# Reading the interface between a minibinder and a pre-16S rRNA nuclease

The starting design is a 65-residue minibinder that lays two helices against its target, a putative pre-16S rRNA nuclease from Actinomycetes.

Target sequence: MPDGTRLGLDWGKARIGVAAANAGTTFAYPVETVTAGPDELQRLVSIVREFEPGVIYVGLPLTLKGERSFAAEFVLGKAAALAAVVAPVHVRLVDERMSTASASRSLGSAGRRAKQQRSVIDQAAAVEILQRAIDAEERDGEPVGEPAPKEEL

Starting design: SKEIRFLEKSLFLASDAIRLLYRAYKSLEEGDEEGKDRAVKSLIRVIKGMGKVLKIHEELKRAEQ

This is the structural model for those sequences.
Amino acid sequence: MPDGTRLGLDWGKARIGVAAANAGTTFAYPVETVTAGPDELQRLVSIVREFEPGVIYVGLPLTLKGERSFAAEFVLGKAAALAAVVAPVHVRLVDERMSTASASRSLGSAGRRAKQQRSVIDQAAAVEILQRAIDAEERDGEPVGEPAPKEEL
Amino acid sequence: SKEIRFLEKSLFLASDAIRLLYRAYKSLEEGDEEGKDRAVKSLIRVIKGMGKVLKIHEELKRAEQ
């Protein structure tokens, strides 16, 4: 099992919610929201260097039937790119089906809320993603989810 | 409910903060300066995270008005 810090990511097209859990603790907390775009990997690498995680969990928004949506394909590509630049830190994809984070994003995306409220929703989703992964680690005794795909040339 | 989940998250983070504070205290008592520094760094992160949980809850309540 990873003994270090864990990071959790909710990787959206506009914003990336970031959560963490300290080494030796089991409760995820919000860290920040990263603006998606050309500088996103640079910022994420900076966070990785600061927190020195043993594993990064990225939520994978599958359909309820377990099928890859367009959102899931987007996330898979981003996770692969992240894994390439943060090696040897492990990047793992975790299933978001039936999660409160997935349901909240669906409802939140229909709303016309202020930018600040959207940012806090993204961080809350990242906390839920990470917390579920940690709870599953403790239950299973091993890392959860699937390794990020390798970046193809 | 959202309010119950907020209180639950805050309670669990507070539990972590207490454990980390105790760890820092014991490390200092034992002369383990690096252990104390690591525990304090972790404690500060949890405290900042708790502040963000409060802000998230406050913002979500305002969105429901």
């Amino acid at each position: 099992m990873p003994d270090g810090t864990r990071l959790g990511l909710d990787w959206g097209k506009a914003r990336i919610g970031v959560a963490a859990a300290n080494a030796g603790t089991t409760f995820a907390y919000p860290v920040e929201t990263v603006t998606a775009g050309p500088d996103e990997l640079q910022r994420l690498v900076s966070i990785v260097r600061e927190f020195e995680p043993g594993v990064i969990y990225v939520g994978l928004p599958l359909t309820l039937k377990g099928e890859r949506s367009f959102a899931a394909e987007f996330v898979l590509g981003k996770a692969a790119a992240l894994a390439a630049v943060v090696a040897p830190v492990h990047v793992r994809l975790v299933d978001e089906r039936m999660s409160t984070a997935s349901a909240s994003r669906s409802l939140g995306s229909a709303g016309r809320r202020a930018k600040q409220q959207r940012s806090v929703i993204d961080q809350a989703a990242a906390v839920e993603i990470l917390q579920r992964a940690i709870d599953a680690e403790e239950r299973d005794g091993e890392p959860v989810g699937e390794p990020a795909p390798k970046e193809e040339l | 409910s959202k309010e119950i989940r907020f209180l639950e998250k805050s309670l669990f983070l507070a539990s972590d903060a207490i454990r980390l504070l105790y760890r820092a205290y014991k490390s200092l008592e034992e002369g383990d300066e690096e252990g104390k520094d690591r525990a304090v760094k972790s404690l500060i992160r949890v405290i900042k995270g708790m502040g963000k949980v409060l802000k998230i809850h406050e913002e979500l309540k305002r969105a429901e008005q």

On binder helix 1, F12, L13 and D16 gather around the target's loop residue F27, while K9 hydrogen bonds to target Q131 and the backbone of A28. On helix 2, R45 lies against target Y29 and F51, and K52, V53 and I56 surround P30 on a target strand. I56 and E59 also reach V120 on a target helix.

Nothing here is measured: the structures are predictions, and each outcome comes from a computed assessment of the interface. Every round edits the current lead, the best binder so far, and is compared with it.

## Helix 2 and the target strand

What does R45H do to the starting design?

Computed binding goes up, and the variant becomes the current lead. Arginine rested against target Y29 and F51 and hydrogen bonded to the backbone of E50. Histidine keeps the aromatic neighbours, lies against E50 and hydrogen bonds to it, while binder K41 also engages E50. A compact ring may fit here better than a long, flexible chain.

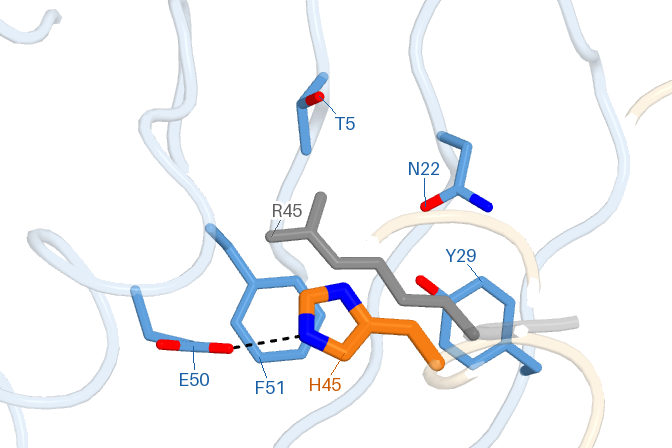
R45H near target Y29, E50 and F51, with the old side chain gray, the new one orange and target residues blue. Dashes in these pictures mark polar contacts in a single prediction; some don't hold up in repeat predictions, and the text doesn't count them.

How does F12E/K52L compare?

It is a better predicted binder, and both edits carry forward. On helix 1, glutamate touches target F27 as phenylalanine did. On helix 2, leucine gives up lysine's hydrogen bond to the backbone of target V31 but still meets P30 and V31. That nonpolar patch plausibly suits leucine, though neither edit is tested alone.

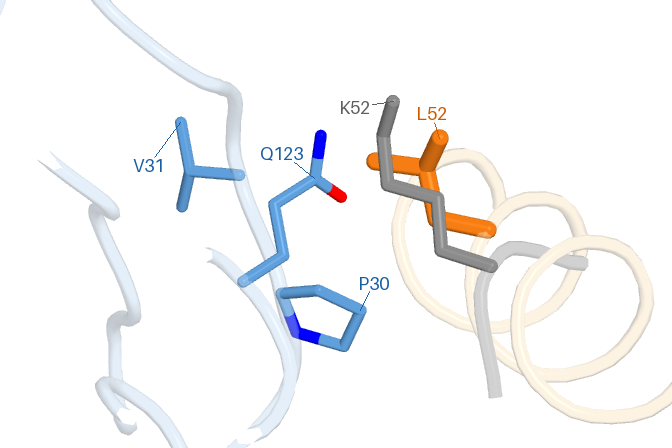
K52L beside target P30, V31 and Q123.

What happens when H45R restores the original arginine?

The variant scores far below the current lead, so histidine stays. Its contacts with target Y29, E50 and F51 give way to a complex that cannot be modelled reliably. Arginine was tolerated in the starting design, which suggests that its effect depends on the rest of the binder.

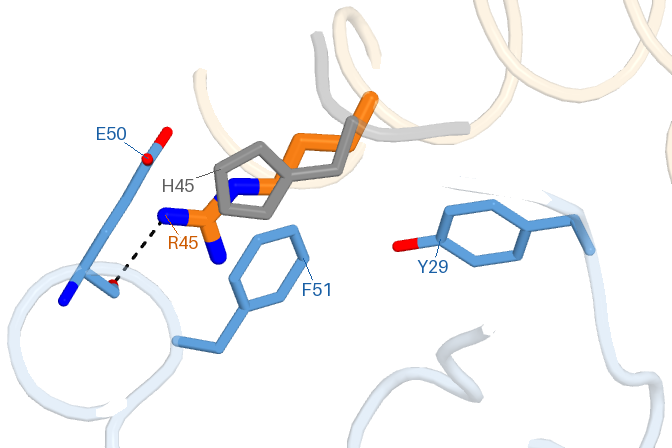
H45R with target Y29, E50 and F51.

## Helix 1 and the N-terminal loop

Where does R5D/K9R/E12L take the design?

The modelled interface improves, and all three edits enter the current lead. Loop position 5 makes no lasting target contact before or after. R9 keeps lysine's hydrogen bonds to target Q131 and the A28 backbone, and adds contact with F27. L12 touches F27 too, offering the ring a nonpolar partner in place of an acid.

Binder I4 now settles against target V127, E128 and Q131, while binder D16, S42 and V46 lose links to target T25, N22 and Y29, respectively. The gain cannot be assigned to any one edit.

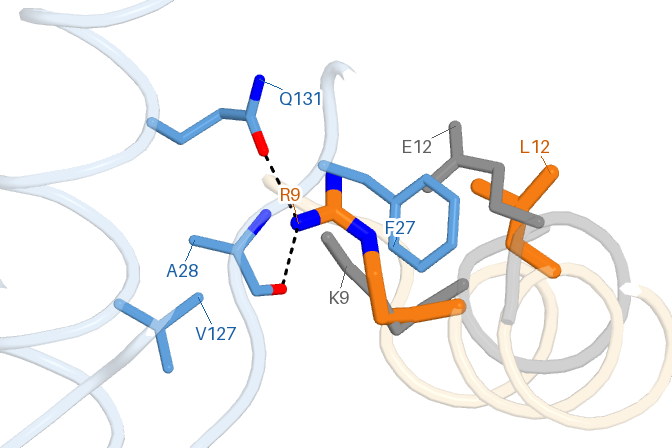
K9R and E12L with target F27, A28, V127 and Q131.

What follows from F6Y/L13F?

Computed binding goes down sharply, and the pair is dropped. F6 lay against target A124 and V127, and L13 against F27 and Y29, but the variant has no dependable placement. An added hydroxyl at 6 or a bulkier ring at 13 could disturb these nonpolar contacts.

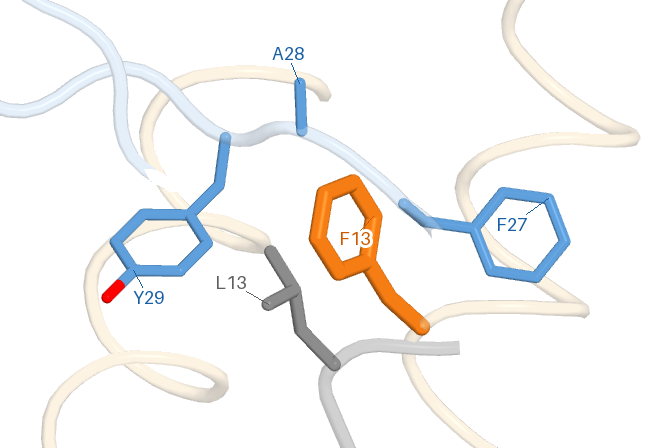
L13F near target F27, A28 and Y29.

How does I4T fare?

It is a poorer predicted binder, so I4 remains. Isoleucine covered V127, E128 and Q131 on the target helix, whereas threonine finds no stable partner. Binder R9 shifts from target F27 to V127, and binder E59 leaves Q117. The smaller, more polar side chain probably offers too little hydrophobic surface to hold the loop down.

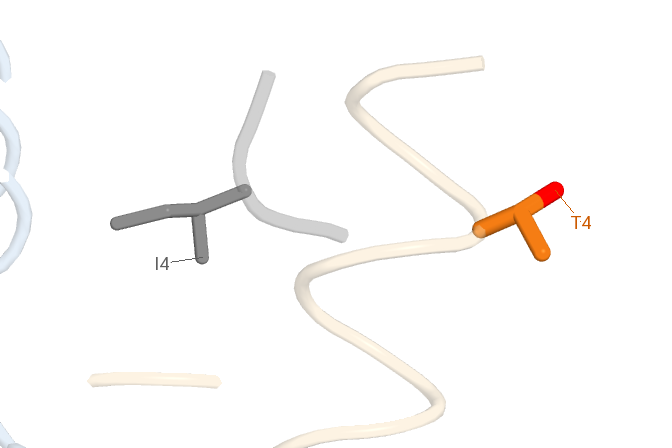
I4T with the old binder laid onto the new pose and no target residue close enough to be drawn.

## Side chains along both helices

What is the effect of R9K/K41L/K55S?

The modelled interface deteriorates severely, and the current lead is unchanged. With no trustworthy pose, only the old contacts offer clues: R9 linked target F27, A28 and Q131, K41 formed a salt bridge and backbone hydrogen bond with target E50, and K55 only grazed V120. Leucine cannot replace K41's polar bonds, and lysine at 9 served in earlier designs, so K41L is a reasonable but unconfirmed suspect.

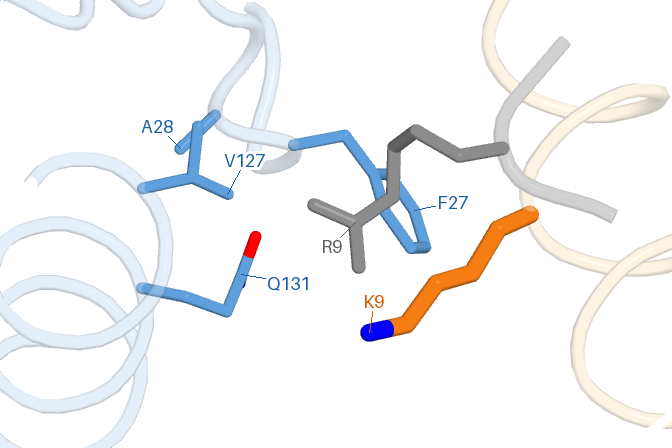
R9K with target F27, A28, V127 and Q131.

How does L12I/R62Y rank?

It scores far below the current lead and is set aside. Isoleucine still touches target F27, and position 62 trades a glancing contact with target Q117 for one with R113. These small local changes do not explain the drop. The clearer difference is that binder I4 loses its hold on target V127, E128 and Q131.

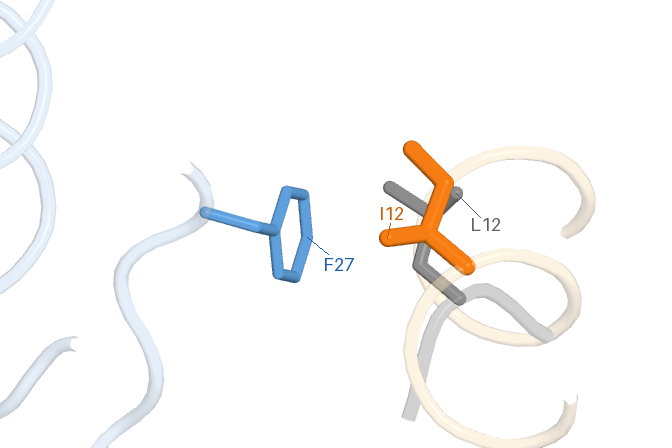
L12I beside target F27.

What does reversing a charge with E59R do?

Computed binding goes down steeply, so E59 is kept. Glutamate met target Q117 and V120, while arginine retains only V120, and the distant binder I4 again comes away. Target R112 is nearby, so repulsion between positive charges may contribute.

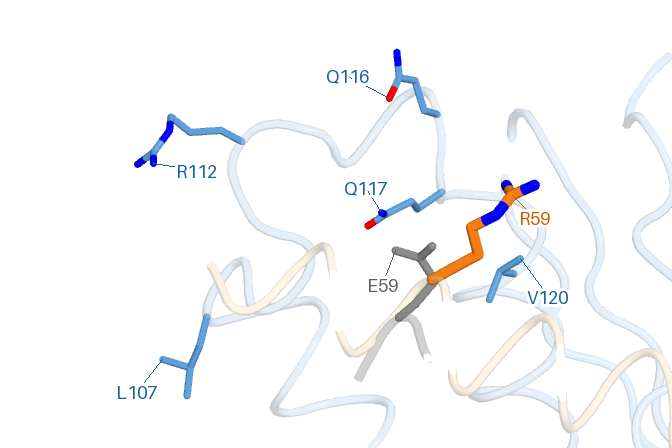
E59R among target L107, R112, Q116, Q117 and V120.

## The N-terminal end and the target's F27 loop

What comes of I4N?

The variant scores below the current lead and is not kept. Asparagine hydrogen bonds to target T100 but abandons V127, E128 and Q131. Binder R9 moves off target F27 toward V127, and binder E59 loses Q117. Together with the threonine result, this suggests that hydrophobic coverage matters more here than a polar bond.

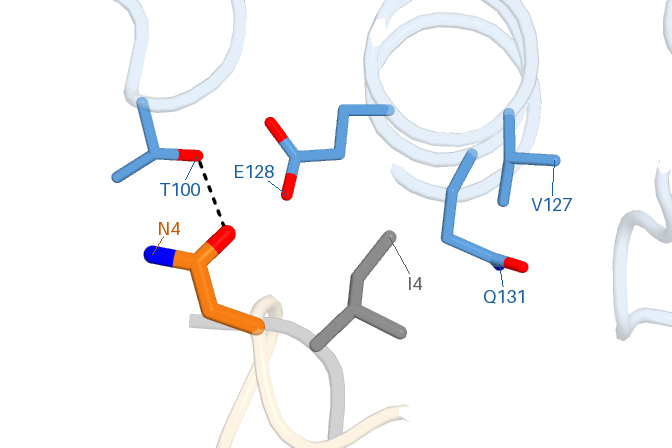
I4N with target T100, V127, E128 and Q131.

How does the binder respond to R9G?

It becomes a much poorer predicted binder, and arginine stays. Glycine has no side chain to reach target F27, A28 or Q131, and binder I4 detaches as well. Position 9 appears to connect the target's loop and helix, and glycine's flexibility may also loosen binder helix 1.

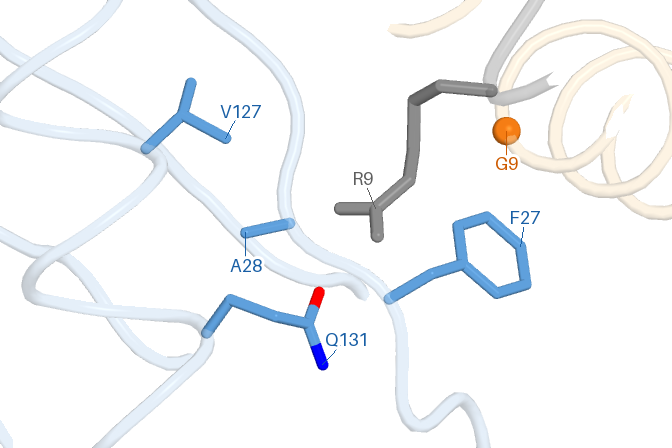
R9G with target F27, A28, V127 and Q131.

What does L13V/D16I bring?

The modelled interface deteriorates greatly, and neither edit carries forward. L13 spanned target F27 and Y29, while D16 touched F27 and hydrogen bonded to N22. The variant's placement is uncertain, but valine has less reach, isoleucine's side chain cannot hydrogen bond, and both are beta-branched residues less suited to a helix.

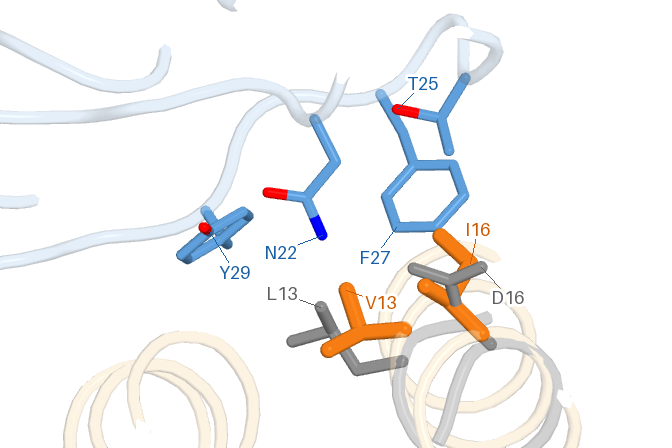
L13V and D16I near target N22, T25, F27 and Y29, with the variant laid onto the earlier design's pose.

## Across the binding face

Where does L13F/K41A/E59N stand?

Far below the current lead is where it scores, so it is discarded. The binder sits differently: F13 merely brushes target F27 and loses Y29, A41 gives up the bonds to target E50, and N59 leaves Q117 and V120. Both variants containing L13F fare badly, but other edits accompany it each time.

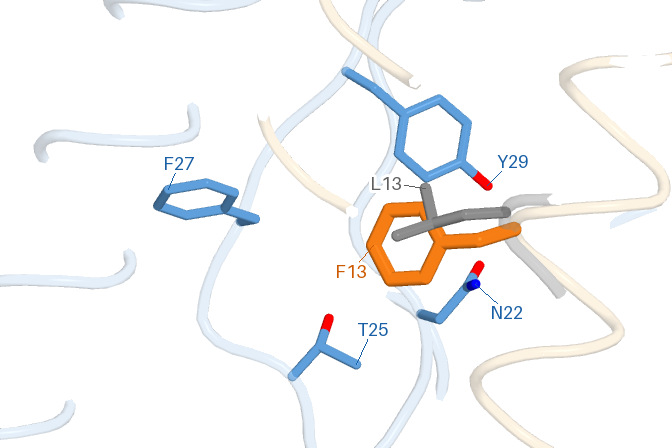
L13F near target N22, T25, F27 and Y29, with the old binder laid onto the new pose.

What happens with I56F?

Computed binding goes down, and I56 is retained. Isoleucine nestled between the target's strand and helix, touching P30, V120, Q123 and A124. With phenylalanine the binder adopts another pose, in which the ring has no consistent contact. The space is probably too tight for it.

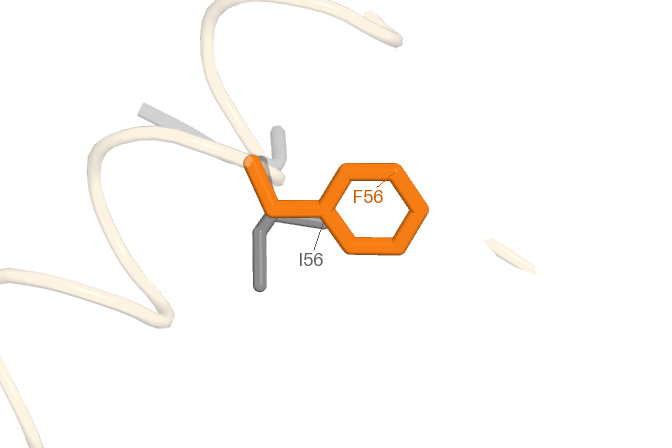
I56F with the old binder laid onto the new pose and no target residue near enough to be drawn.

How does D16Q compare?

It is a poorer predicted binder, leaving D16 in place. Glutamine still touches target F27 but loses the hydrogen bond to N22. Binder F6 also leaves target A124 and V127, and I4 leaves Q131. Aspartate's short reach and charge may help position helix 1.

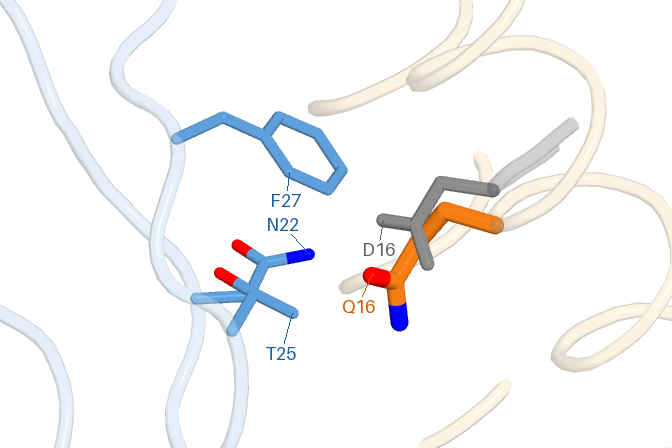
D16Q with target N22, T25 and F27.

What is the result of L13W/D16Q/H45A?

The modelled interface deteriorates markedly, and the current lead stands. No credible pose emerges. Tryptophan may crowd target F27 and Y29, glutamine has already scored lower on its own, and alanine lacks the ring that met target Y29, E50 and F51. Their separate shares are unknown.

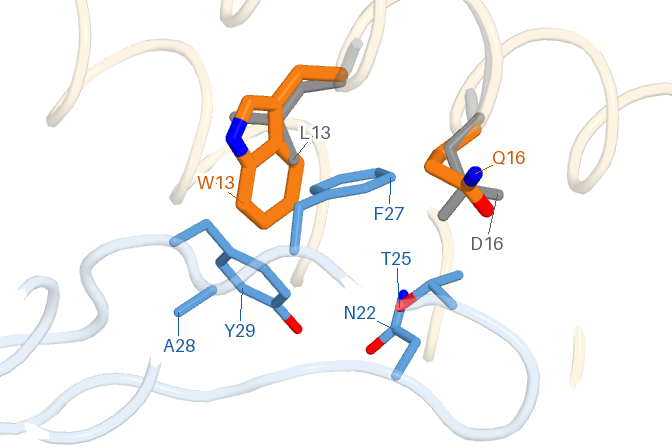
L13W and D16Q near target N22, T25, F27, A28 and Y29, with the variant laid onto the earlier design's pose.

## What this target wants

The best design comes from round 4 and carries R5D/K9R/F12L/R45H/K52L relative to the start. It is a far better predicted binder, with a confidently modelled interface.

Final design: SKEIDFLERSLLLASDAIRLLYRAYKSLEEGDEEGKDRAVKSLIHVIKGMGLVLKIHEELKRAEQ

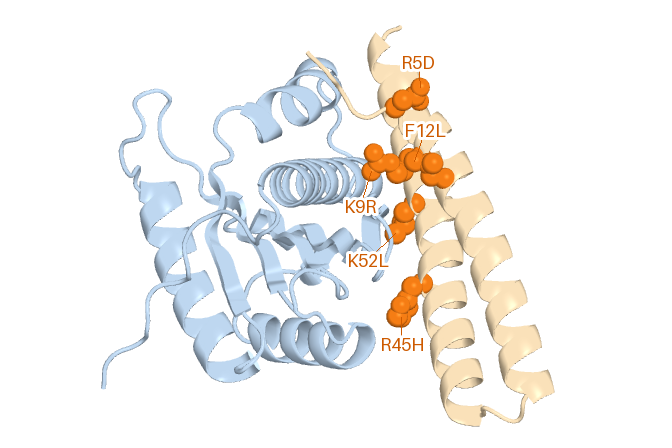
The final complex, with the target pale blue, the binder pale orange and the side chains that differ from the start as orange spheres.

The predictions favor hydrophobic coverage of the target helix around V127, supplied by binder I4 and F6. At the target's F27 loop, they favor a long basic residue at binder position 9 that also reaches Q131, leucines at 12 and 13, and aspartate at 16 to bond with target N22. On helix 2, they favor histidine at 45 against target Y29, E50 and F51, with lysine at 41 pairing with E50. Aliphatic residues at 52, 53 and 56 cover target P30, and glutamate at 59 meets target Q117 and V120.

Single edits argue against small polar residues at binder position 4, glycine at 9, glutamine at 16, arginine at 45 or 59, and phenylalanine at 56. The preferences at 6, 12, 13, 41 and 52, including caution about large rings at 13, rest on combined edits and are less certain, and position 53 is untested. Several lower-scoring variants also release binder I4 after an edit elsewhere, so the predictions favor changes that preserve the seating of the whole binder.